User: Which surface of the target, a CBS domain-containing protein, is this 66-residue minibinder to cover?

Target: MTRVPITPLIRTQYLTLAPETPIRRATALLVESREAVAPVLHDDGQMVGLLTQKDCFRSALHASYYREWTGNVSDHMSRTVVFADANDDLIKLAEMFLAYPHRILPVCDAEQLVGLVHRSDILTELVRLG

Starting binder: MTMEEAAREFAQKVADGTLTDEELEEFLKRLFEFYYENGADELRALLEQFFSEELVDLFMFFVETQ

Model: The site is mostly helical, drawing on target residues from R24 to V31 and from Q53 to Y65, with loops adding R34, E35, A36, W69 and R103. The starting binder, the first template for substitutions, has no reliable placement there. All structures and binding outcomes here are computed predictions, not measurements.

User: Is L24V with L55K an upgrade over the template for binding?

Model: No, it's a predicted downgrade. One binder leucine shrinks in helix 2, and another gives way to a charged lysine in helix 4. Neither design docks convincingly, so contacts cannot explain the loss.

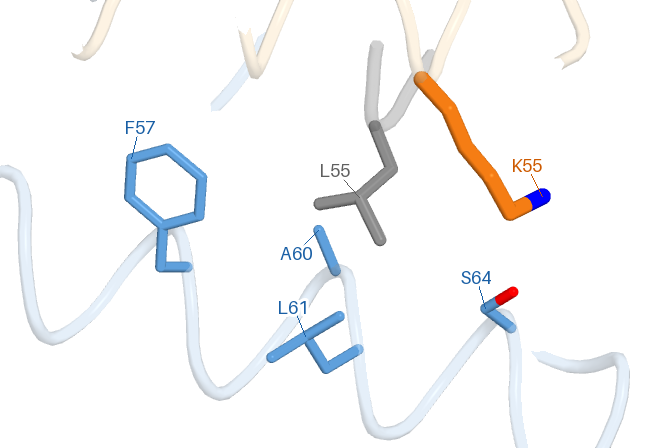
Binder substitution L55K is shown with target F57, A60, L61 and S64, with the old side chain gray, the new one orange and target residues blue. Here and below, any dashes link polar atoms that lie close in one sampled model; the text goes by what most predictions agree on, which may be fewer bonds.

User: What is the expected affinity change for the A15V, L58A and F61M variant?

Model: A decrease. Binder helix 1 gains a little bulk, while helix 4 loses a leucine and an aromatic ring. Placement stays uncertain, and no one substitution can be blamed.

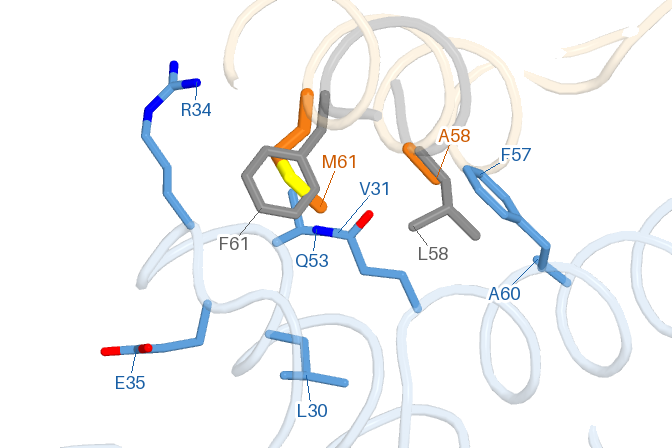
Binder substitutions F61M and L58A are shown with target residues including V31, Q53 and F57.

User: Is F59M expected to increase affinity for the target?

Model: No; little change is expected. Methionine keeps this helix 4 position hydrophobic, but there is still no dependable interface to interpret. The template stays.

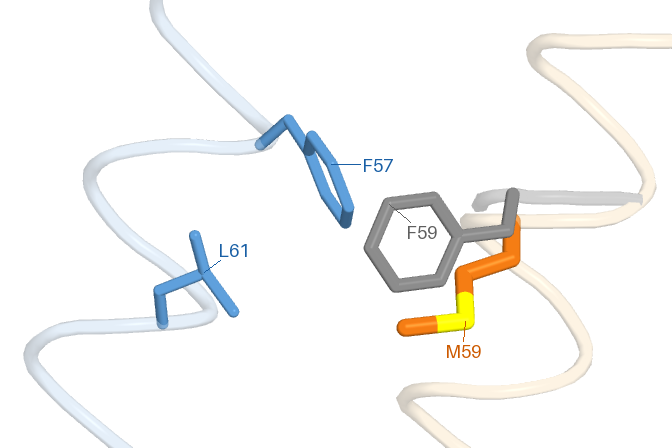
Binder substitution F59M is shown with target F57 and L61.

User: Is L31A with F61E an upgrade?

Model: No, the prediction is a downgrade. The binder loses hydrophobic bulk in helix 2 and gains a negative charge in helix 4, without settling into a clear position on the target.

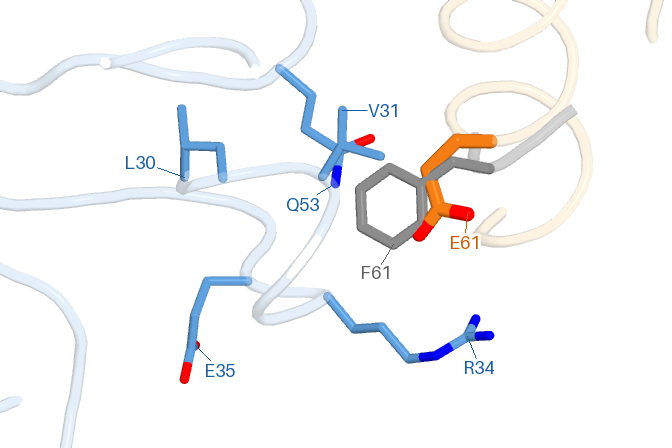
Binder substitution F61E is shown with target L30, V31, R34, E35 and Q53.

User: What affinity change is expected for F61N?

Model: A large increase, and this variant becomes the template. With phenylalanine the binder has no clear placement; with asparagine it docks. Binder N61 rests against target V31, hydrogen-bonds to the backbone of target E35, and uses its own backbone to bond with target Q53. A small, neutral amide probably suits this partly polar spot better than a ring. Methionine and glutamate appear only alongside other substitutions, so they are harder to judge.

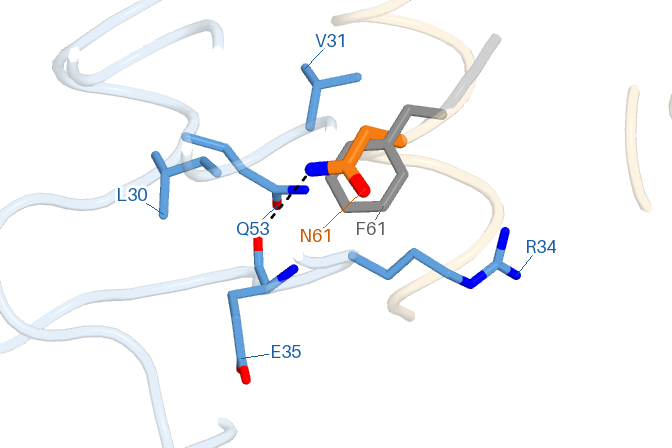
Binder substitution F61N is shown with target L30, V31, R34, E35 and Q53.

User: Are V14W, A15F and L24D together expected to increase affinity?

Model: No; a large decrease is expected. In the template, binder V14 meets target L61, binder A15 grazes target Y65, and binder L24 lies against target F57 and L61. The variant loses its reliable placement. Two large rings may crowd helix 1, and aspartate is a poor partner for a hydrophobic patch, but these effects cannot be separated.

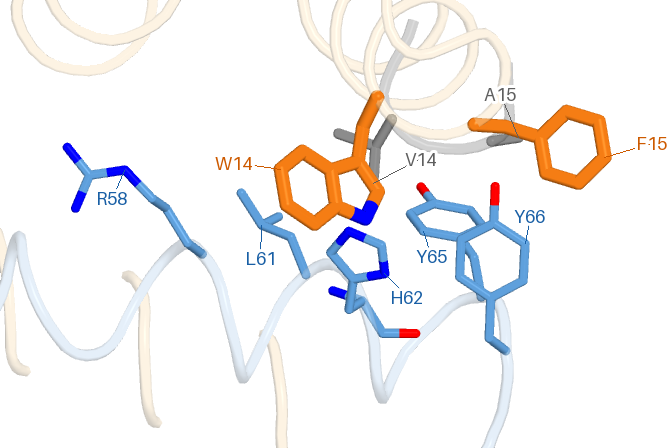
Binder substitutions V14W and A15F, laid onto the template's pose, are shown with target residues including L61 and Y65.

User: Is D21Y with L28M an upgrade?

Model: No, it's a steep predicted downgrade. In helix 2, binder D21 forms a salt bridge with target R58, which tyrosine trades for packing and a hydrogen bond with target K54. Binder M28 touches target F57 as the leucine does, while contacts from binder N61 and F62 to target Q53 rearrange. The lost charge pair is a plausible cause, though it is not isolated.

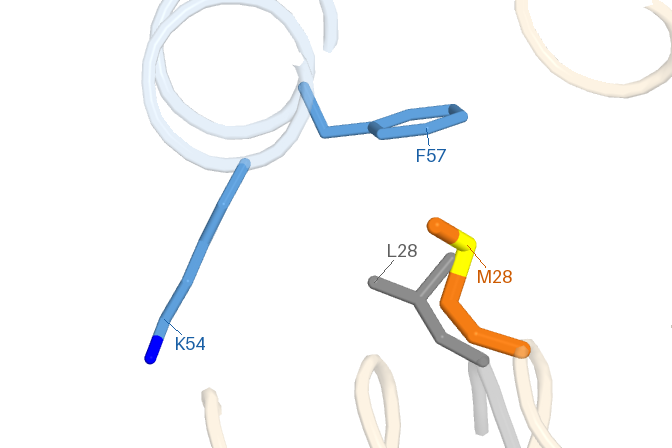
Binder substitution L28M is shown with target K54 and F57.

User: What is the expected affinity change for F62Y?

Model: None to speak of, so the template keeps F62. Either ring in helix 4 sits against target Q53 and F57. Binder Y62 adds a backbone hydrogen bond to target Q53, and binder N61 bonds to that glutamine through its side chain instead of its backbone. The shared ring packing apparently matters more than these adjustments.

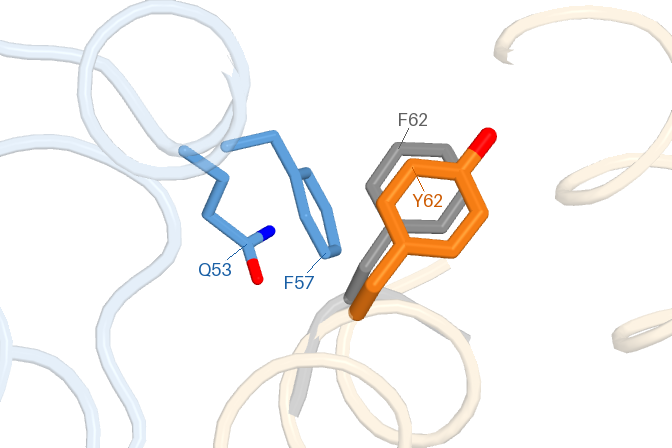
Binder substitution F62Y is shown with target Q53 and F57.

User: Is F59Y expected to increase affinity?

Model: No; a large decrease is expected. Both rings contact target F57, so the contacts don't explain it. Burying a hydroxyl without a partner may be costly. That would fit the neutral result for nonpolar methionine, although that comparison involves an undocked template.

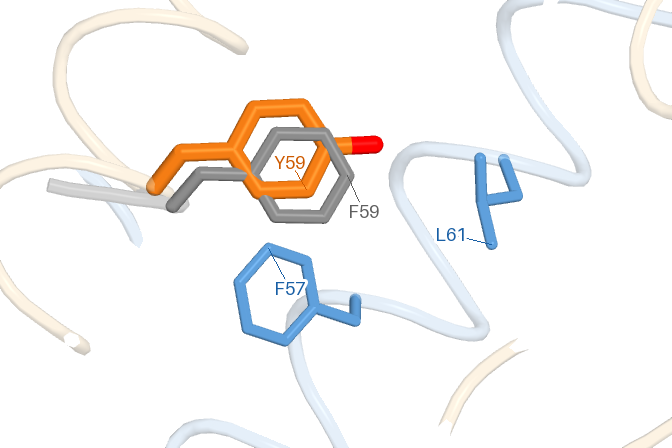
Binder substitution F59Y is shown with target F57 and L61.

User: Is the D16E, L31V and D57A variant an upgrade?

Model: Yes, it's a predicted upgrade, and all three enter the template. In helix 1, the longer binder E16 just reaches target Y65, where aspartate makes no lasting contact. Binder position 31 stays off the interface, and binder position 57 brushes target V31 before and after. Elsewhere, binder T65 gains packing with target R34, and binder L55 loses it with target F57. These small shifts do not reveal which substitution helps.

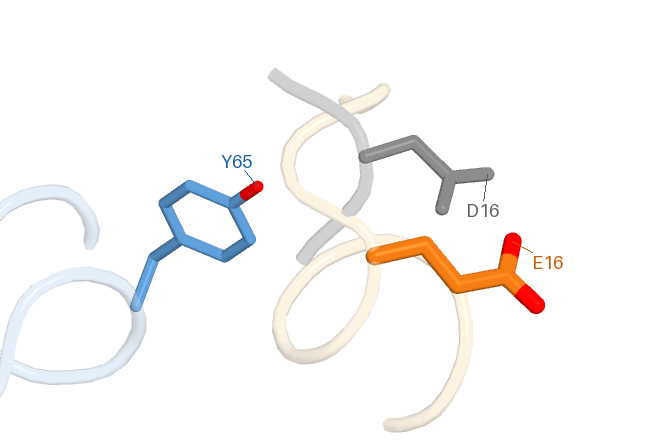
Binder substitution D16E is shown with target Y65.

User: What affinity change is expected from A15F, L28V and A57F?

Model: A large decrease. The template's A15 and A57 lightly touch target Y65 and V31 respectively, and its L28 leans on target F57. The variant no longer docks reliably. The alanine sites may lack room for rings, or valine may be too short to replace leucine. Both variants containing A15F lose their placement, which is suggestive but does not isolate it.

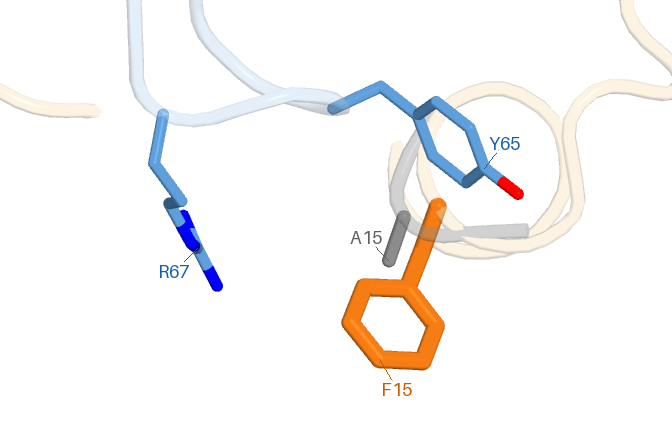
Binder substitution A15F, laid onto the template's pose, is shown with target Y65 and R67.

User: Is F59I with F62W expected to increase affinity?

Model: No; a sharp drop is expected. Binder I59 still meets target F57. Binder W62 keeps the packing with target Q53 and F57, adding contact with K54 and a backbone hydrogen bond to Q53. At target R34, binder E64 gains a salt bridge while binder T65 loses its packing, and binder N61 loses its backbone bond to target Q53. Despite the added contacts, the new shapes may fit less well around target F57.

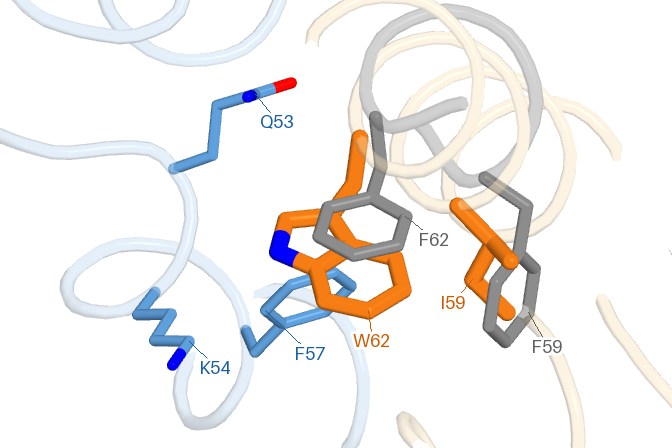
Binder substitutions F62W and F59I are shown with target Q53, K54 and F57.

User: Is the F10Y, E16V and T65N variant an upgrade?

Model: No, it's a large predicted downgrade. Binder position 10, in helix 1, loses its hold on target L61, while position 16 still skims target Y65. In helix 4, binder T65 touches target R34 and hydrogen-bonds to target Q53 and, through its backbone, R103. Asparagine instead bonds to the backbone of target R34 and meets A36. Binder L19 gains packing with target L61, and binder L55 shifts from target L61 to F57. The losses at binder position 10 or 65 could each be responsible.

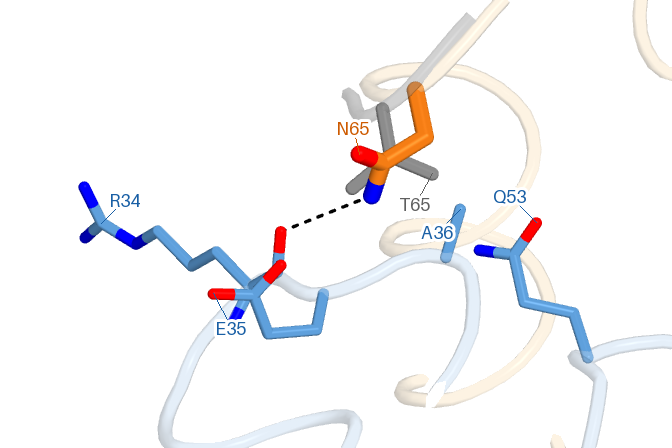
Binder substitution T65N is shown with target R34, E35, A36 and Q53.

User: What is the expected affinity change for E54W?

Model: A large decrease. Binder E54, in helix 4, forms a salt bridge with target R24. Tryptophan instead spreads over target R24, T27, A28 and W69, and binder L19 gains packing with target L61. This single substitution suggests that the charge pair is worth more here than broad contact from a big ring.

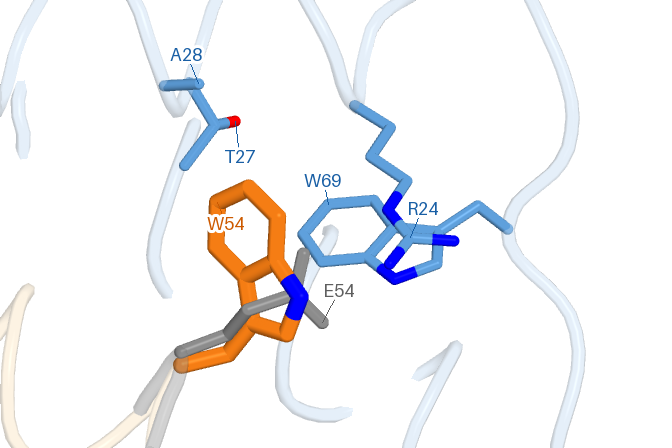
Binder substitution E54W is shown with target R24, T27, A28 and W69.

User: Is Q12R with L19V expected to increase affinity?

Model: Yes, an increase is expected, and both join the template. Binder L19, in the loop after helix 1, only grazes target L61, whereas valine nestles against it. Binder position 12 has no steady target contact either way. Binder D21 also gains packing with target K54, and binder E64 a salt bridge with target R34. Valine may seat the loop better, but an indirect contribution from arginine remains possible.

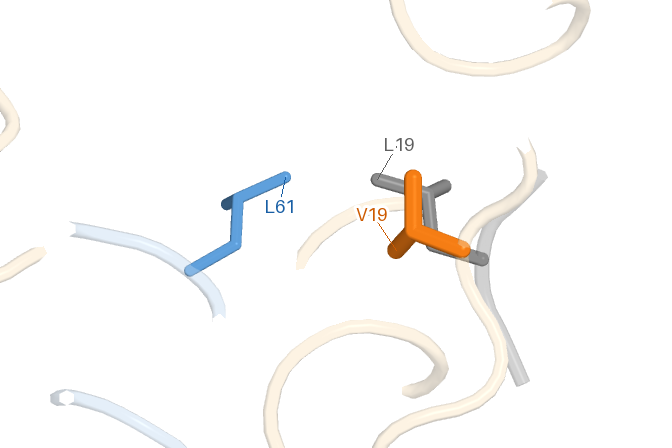
Binder substitution L19V is shown with target L61.

User: Is D21Q with T65M an upgrade?

Model: No, it's a major predicted downgrade. Binder position 21 loses its packing with target K54, and its salt bridge to target R58 becomes a hydrogen bond. Binder M65 lies against target R34 and E35, giving up threonine's hydrogen bonds to target Q53 and R103. Either loss of polar pairing could account for the result.

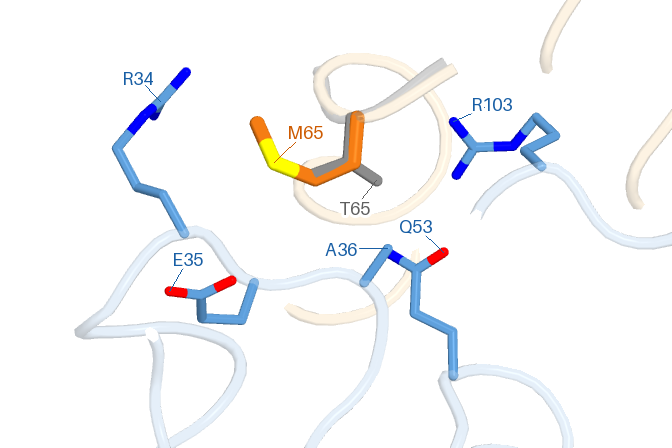
Binder substitution T65M is shown with target R34, E35, A36, Q53 and R103.

User: What affinity change is expected for E16W?

Model: Essentially none, so the template keeps E16. Both side chains only brush target Y65, suggesting a tolerant position at the rim. Binder E64 loses its salt bridge with target R34 at no evident net cost.

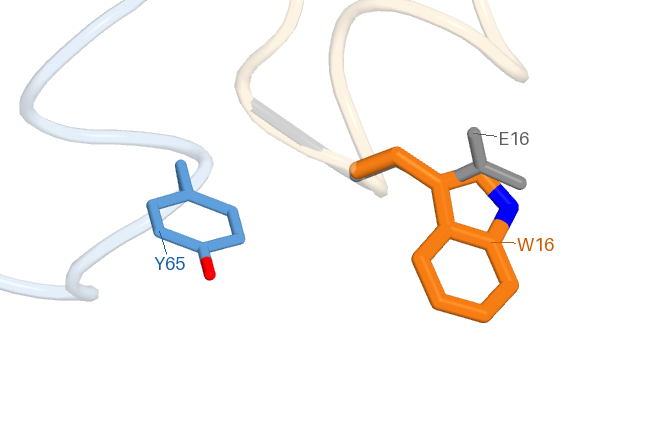
Binder substitution E16W is shown with target Y65.

User: Which design is best overall?

Model: The template carrying Q12R, D16E, L19V, L31V, D57A and F61N. It has a confidently modelled interface and is predicted to bind far better than the start.

Final binder: MTMEEAAREFARKVAEGTVTDEELEEFLKRVFEFYYENGADELRALLEQFFSEELVALFMNFVETQ

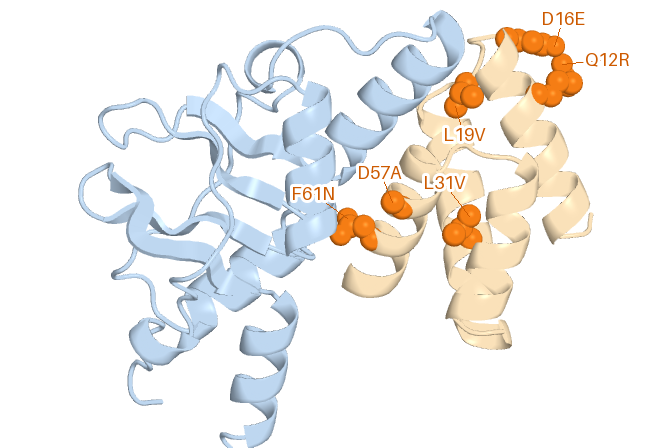
The final complex shows the target in pale blue and the binder in pale orange, with side chains that differ from the start as orange spheres.

User: What does this target want from a binder?

Model: The predictions favor a hydrophobic center over target F57 and L61. Binder F10, V14, V19, L24 and L55 cover the leucine, while binder L24, L28, L58, F59 and F62 surround the phenylalanine.

Around that center, they favor acidic side chains facing basic ones, most clearly binder E54 with target R24 and probably binder D21 with target R58. Binder E25 and E64 also pair with target K54 and R34 respectively, though the latter bridge seems dispensable. Near target Q53, they favor small, neutral hydrogen-bonding residues: asparagine at binder position 61 above all, and probably threonine at 65.

On the binder, tryptophan at 16 and tyrosine at 62 appear tolerated. The predictions argue against tyrosine at 59 and tryptophan at 54 and, less certainly because those substitutions come in groups, against large rings at 14, 15 and 57, charge at 24, or losing the acid at 21.